Scientist: Which surface of the target, large ribosomal subunit protein bL21 from Spirochaetota, does this nanobody cover?

The target sequence is MKAIIEDRSRQYTVAIGDTLAIDRIEGLEEGKEVTFDNVMMITNDKNETKFGAPFVAGSSVIGKVVNNSIRDPKIIVFKFKRRKGYKRTKGHKQERTLIKIESIKA

The starting nanobody is QVQLVESGGGLVQAGGSLRLSCAASRSDVSIAKMGWYRQAPGKQRELVADIFESGVIVYADSVKGRFTIARDNAKNTAYLQMNSLKPEDTAVYYCNAKEEGYNSPPLWGQGTQVTVSS

A model of the two together, with the target as the first chain:
């Protein structure tokens, strides 16, 4: 079973067991169960699809917050960086909320 | 300055329904989350539901499947539909909101009495 959800004008295809990465949601605690009500499409295991207008009524996607960190561990390599071809990793590069998809309710 | 304007509530029989509303006094500010807490006499204030600007929702376990929260971002207004009400849902329900920003203090409404009779 798969669903397409909308979050902040972006669409994500999800299945149970997936880890979804979305732009960070301020104030959301790790371990909390979360609900996505903005479900645009659900495809069951028999490949039968419901489409929303714009959302499928009575449906939801349930997940658990795995990580809502705004910082990655800082890598202090600036004093030794090569003149070309190096990659930088900083805690400010990307802010994401990671959610494990636990169920899809049609 | 943003204020929360609450409406709804009242007295209802067990099994009945009520709808609460909470509107921010300004629609031109970003509200990171809106929701409700409730406090019964002699108990601590507890989360009922939060809805984030993105539409992501958190419910307390005690209300899952019975309460539904929704949000109209254009009006900075949240709605709490409370179905299948039980006497243990009797409490003062406080609208709560936070503006976007790392150090934004929480905003609280005045509270709305909900009473569920047997």
């Amino acid at each position: 079973m798969k669903a397409i959800i909308e979050d902040r004008s972006r669409q994500y295809t999800v299945a149970i067991g997936d880890t979804l990465a979305i732009d960070r949601i301020e104030g959301l605690e790790e371990g909390k169960e979360v609900t996505f009500d903005n479900v645009m499409m659900i495809t069951n295991d028999k490949n039968e699809t419901k489409f929303g207008a714009p959302f499928v009524a009575g449906s939801s996607v349930i997940g658990k917050v795995v990580n809502n960190s705004i910082r990655d561990p800082k890598i202090i390599v600036f004093k030794f960086k090569r003149r070309k071809g190096y990659k930088r990793t900083k805690g400010h590069k990307q802010e994401r909320t990671l959610i494990k998809i636990e169920s899809i309710k049609a | 300055q943003v204020q929360l304007v609450e409406s709804g509530g009242g007295l209802v029989q067990a099994g009945g329904s009520l709808r609460l509303s909470c509107a921010a006094s300004r629609s031109d500010v970003s509200i990171a989350k809106m929701g409700w807490y409730r406090q019964a006499p002699g108990k601590q204030r507890e989360l009922v539901a939060d809805i984030f600007e993105s539409g992501v929702i958190v419910y307390a376990d005690s209300v899952k499947g019975r309460f539904t929260i929704a949000r109209d971002n254009a009006k900075n207004t949240a709605y709490l539909q409370m179905n299948s009400l039980k006497p243990e849902d009797t409490a003062v329900y406080y609208c709560n909101a936070k503006e976007e920003g790392y150090n934004s203090p929480p905003l609280w409404g005045q509270g709305t009495q909900v009473t569920v009779s047997s």

Colleague: With each chain numbered sequentially, it covers target loop residues R8 and I25 to L28 and the strand from E33 to F36, mainly using CDR2. All structures and outcomes here are computed, with no experiment behind them.

Scientist: Binder F52 rests against target I25, G27 and L28. What does F to V at position 52 do?

Colleague: It is predicted to be deleterious, and no reliable pose emerges. Valine is probably too short to cover that hydrophobic patch.

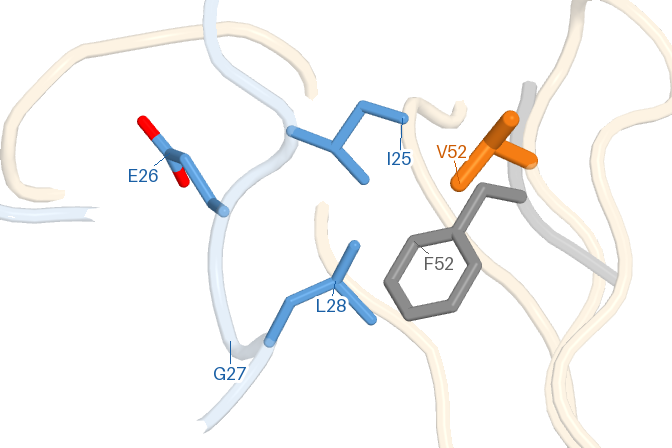
F to V at position 52 near target I25 to L28, with the old side chain gray, the new orange and target residues blue. In every panel, a dashed line is a polar contact in that particular model; some don't hold up in repeat predictions, and the text doesn't count them.

Scientist: Binder S54 lies against target R8. What about S to Y at position 54?

Colleague: That is predicted to be deleterious too, leaving the placement uncertain. The ring may not fit beside R8.

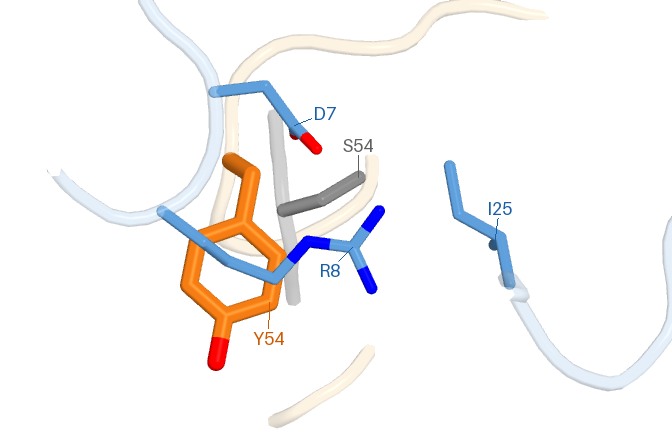
S to Y at position 54, with target D7, R8 and I25.

Scientist: Take G to L at position 55 with V to S at 58. The glycine grazes target T35, and the valine grazes L28, E33 and V34.

Colleague: The pair is predicted to be deleterious, with no convincing pose. Crowding at 55 or lost hydrophobic surface at 58 could be responsible.

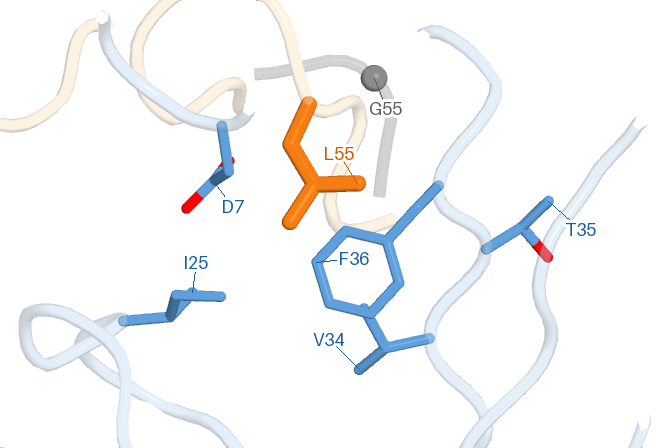
G to L at position 55, with target D7, I25 and V34 to F36.

Scientist: And S to G at position 54, removing the side chain that meets target R8?

Colleague: This is predicted to be strongly beneficial and becomes the baseline. G54 only brushes target E6, D7, R8 and N38, but binder I57 now reaches target D37, and binder K98 forms a salt bridge with target E26. Losing the side chain may let the loop settle closer.

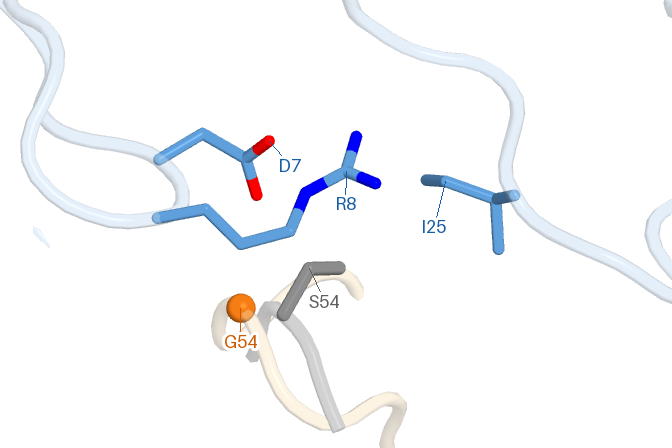
S to G at position 54, with target D7, R8 and I25.

Scientist: What about A to N at position 32, in CDR1, with I to K at 57? A32 has no steady contact, while I57 shares a backbone hydrogen bond with target T35 and leans on T35 and D37.

Colleague: Together they are predicted to be beneficial, and both carry forward. N32 hydrogen-bonds to the backbone of target E26, while K57 keeps the T35 bond and adds a salt bridge to D37. Either could explain the gain.

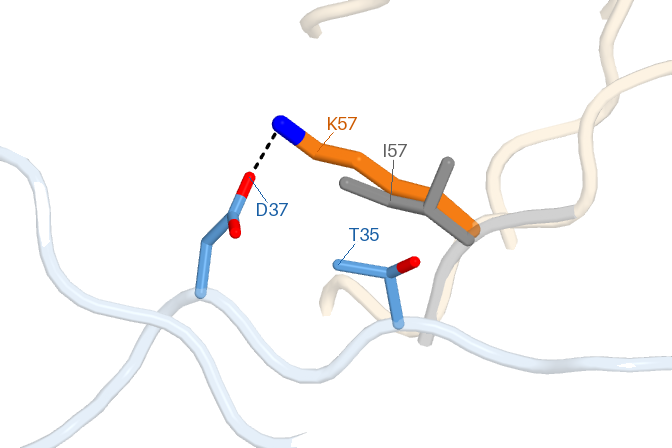
I to K at position 57, with target T35 and D37.

Scientist: Suppose we combine G to P at position 54 with Y to D at 59. G54 skims target D7, R8 and N38, and Y59 skims T35.

Colleague: The predicted effect is strongly deleterious. P54 presses on target R8 and I25, and D59 makes no lasting contact. Proline may distort the loop, though aspartate near an acidic surface could also hurt.

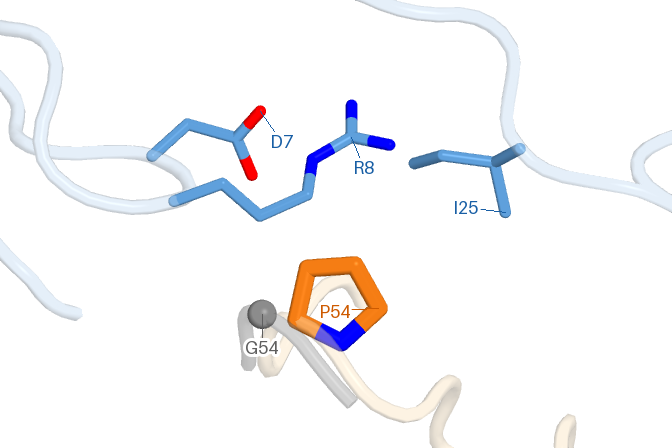
G to P at position 54, with target D7, R8 and I25.

Scientist: In CDR3, binder Y102 sits against target I70. How does Y to F at position 102 fare?

Colleague: It is predicted to be neutral, so the baseline stays. F102 has no steady target contact, suggesting that touching I70 matters little.

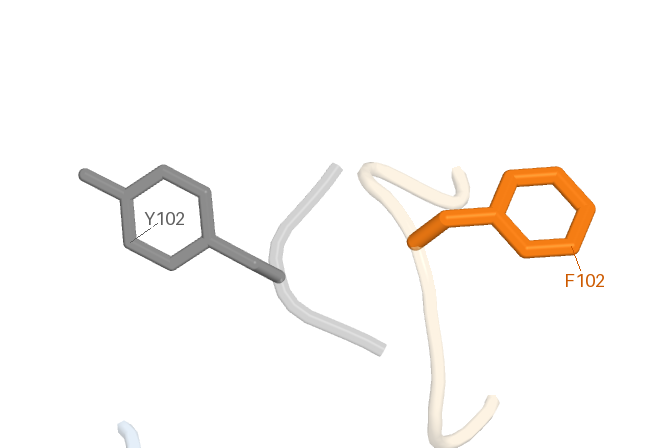
Y to F at position 102, with the old binder laid onto the new pose and no target residue close enough to draw.

Scientist: Binder N32 bonds to the backbone of target E26. What happens with N to E at position 32?

Colleague: This substitution is predicted to be deleterious. E32 still touches E26, but the hydrogen bond goes, as does binder K98's salt bridge. Glutamate cannot donate that bond and probably repels E26.

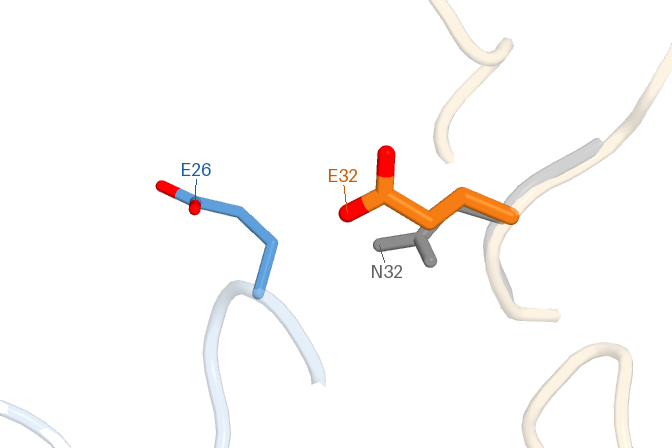
N to E at position 32, with target E26.

Scientist: What about G to S at position 54, where glycine lightly touches target D7, R8 and N38?

Colleague: Restoring serine is predicted to be strongly deleterious. It lies against R8 again, so even a small side chain seems to obstruct the fit.

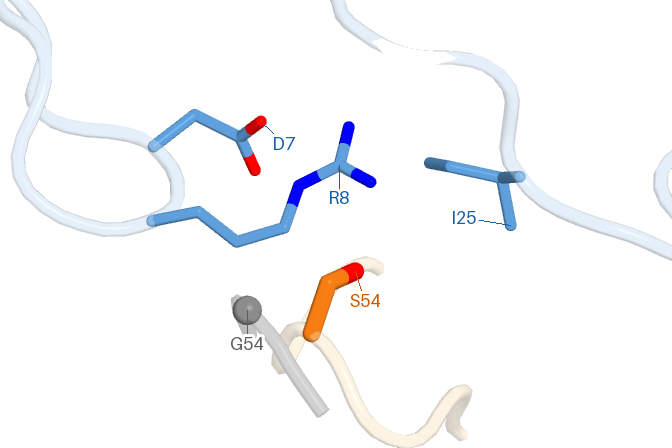
G to S at position 54, with target D7, R8 and I25.

Scientist: Binder K57 has the backbone bond to target T35 and the salt bridge to D37. And K to H at position 57?

Colleague: The prediction is strongly deleterious. Histidine keeps the backbone bond and touches both residues, but forms no salt bridge. Being mostly uncharged, it probably complements D37 poorly.

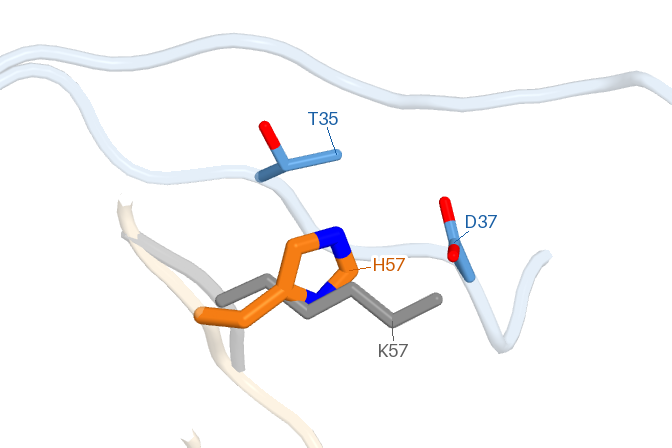
K to H at position 57, with target T35 and D37.

Scientist: Binder E100, in CDR3, has no steady target contact. What does E to Y at position 100 do?

Colleague: It is predicted to be beneficial, giving a new baseline. Y100 only brushes target E26, and binder K98 loses its salt bridge there, so the contacts don't explain the gain. Removing negative charge near E26 may help.

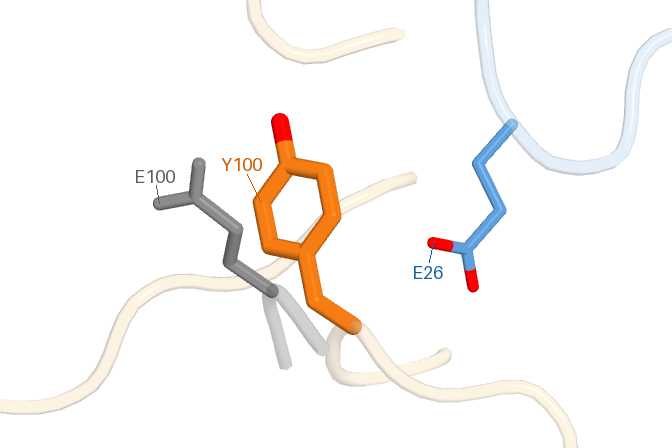
E to Y at position 100, with target E26.

Scientist: Consider K to R at position 57 with Y to S at 59. The lysine pairs with target D37 and bonds to the T35 backbone, while the tyrosine grazes T35.

Colleague: This variant is predicted to be neutral and is not kept. R57 preserves both interactions, S59 loses contact, and binder D61 no longer sits near the like-charged target E33. Arginine appears able to stand in for lysine.

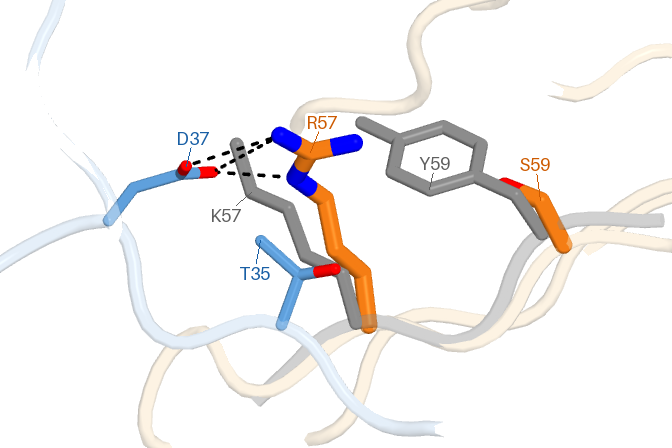
K to R at position 57 and Y to S at 59, with target T35 and D37.

Scientist: And F to L at position 52 with K to T at 57? The originals contact target I25, G27 and L28, and T35 and D37, respectively.

Colleague: That combination is predicted to be strongly deleterious and yields no dependable pose. It removes both a ring and a positive charge, and either loss might suffice.

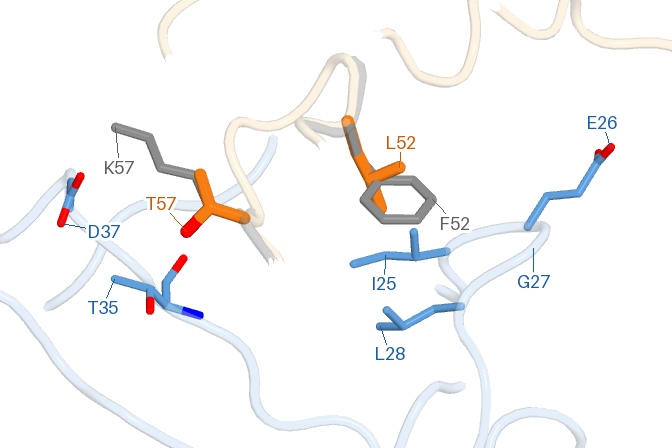
F to L at position 52 and K to T at 57, laid onto the earlier design's pose, with target I25 to L28, T35 and D37.

Scientist: Binder G55 just reaches target T35. What about G to Q at position 55?

Colleague: Glutamine is predicted to be strongly deleterious. It brushes target D7, T35 and N38, the pose shifts, and binder D61 leaves target E33. As with leucine, the loop may not accommodate a large side chain here.

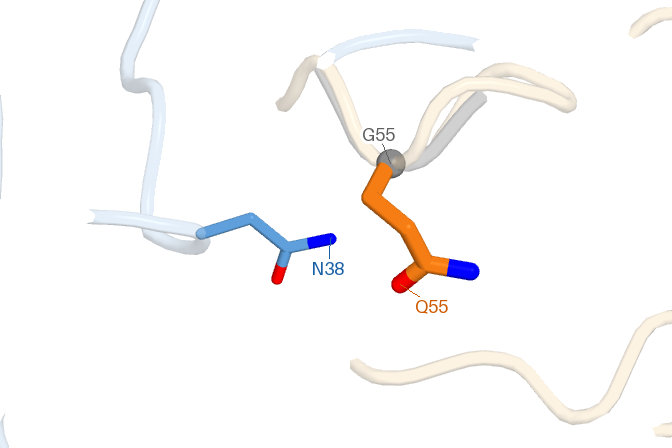
G to Q at position 55, with target N38.

Scientist: Take G to A at position 54 with Y to R at 59. The old residues skim target D7, R8 and N38, and T35, respectively.

Colleague: The result is predicted to be strongly deleterious. A54 meets target R8 and I25, while R59 still grazes T35. Crowding at 54 would match the earlier variants, but arginine may share the blame.

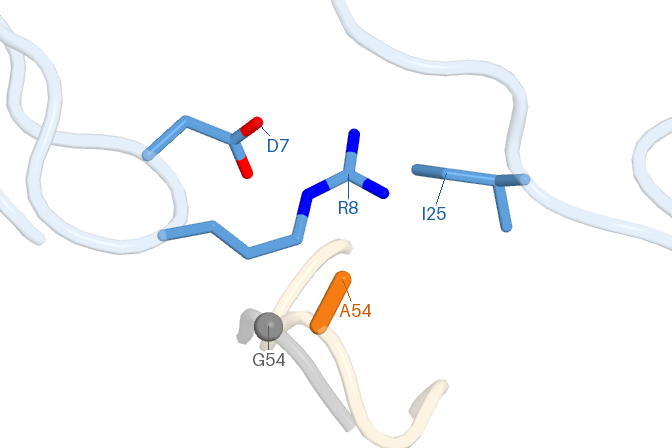
G to A at position 54, with target D7, R8 and I25.

Scientist: What about F to L at position 52 alone, where the ring covers target I25, G27 and L28?

Colleague: Even alone, it is predicted to be strongly deleterious, with no trustworthy pose. Since valine also fares poorly, this patch seems to need the broad, flat ring.

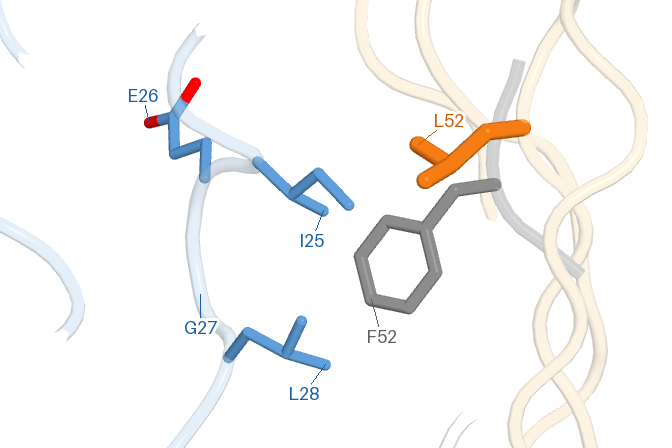
F to L at position 52, with target I25 to L28.

Scientist: Which design comes out best overall?

Colleague: The one carrying N32, G54, K57 and Y100. It is predicted to be far better than the start, with a confidently modelled interface.

Its sequence is QVQLVESGGGLVQAGGSLRLSCAASRSDVSINKMGWYRQAPGKQRELVADIFEGGVKVYADSVKGRFTIARDNAKNTAYLQMNSLKPEDTAVYYCNAKEYGYNSPPLWGQGTQVTVSS

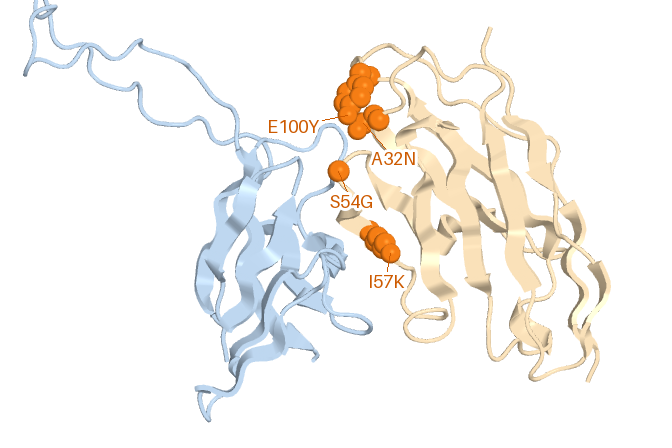
The final complex, with the target pale blue, the binder pale orange and side chains that differ from the start as orange spheres.

Scientist: So what does this target want from a binder?

Colleague: The predictions favor a hydrophobic center with polar edges. Binder F52 covers target I25, G27 and L28, while V56, never varied, rests on I25, V34 and F36. Position 57 bonds to the T35 backbone and favors lysine, or probably arginine, facing D37. Binder N32 and the backbone of G101 hydrogen-bond to target E26, and framework K64 pairs with target E33, although binder D61 puts a like charge nearby.

They also favor glycine at binder positions 54 and 55, and tyrosine over glutamate at 100. The changes to avoid are smaller aliphatic residues at 52, added bulk at 54 or 55, losing the positive charge at 57, and acidic side chains near target E26.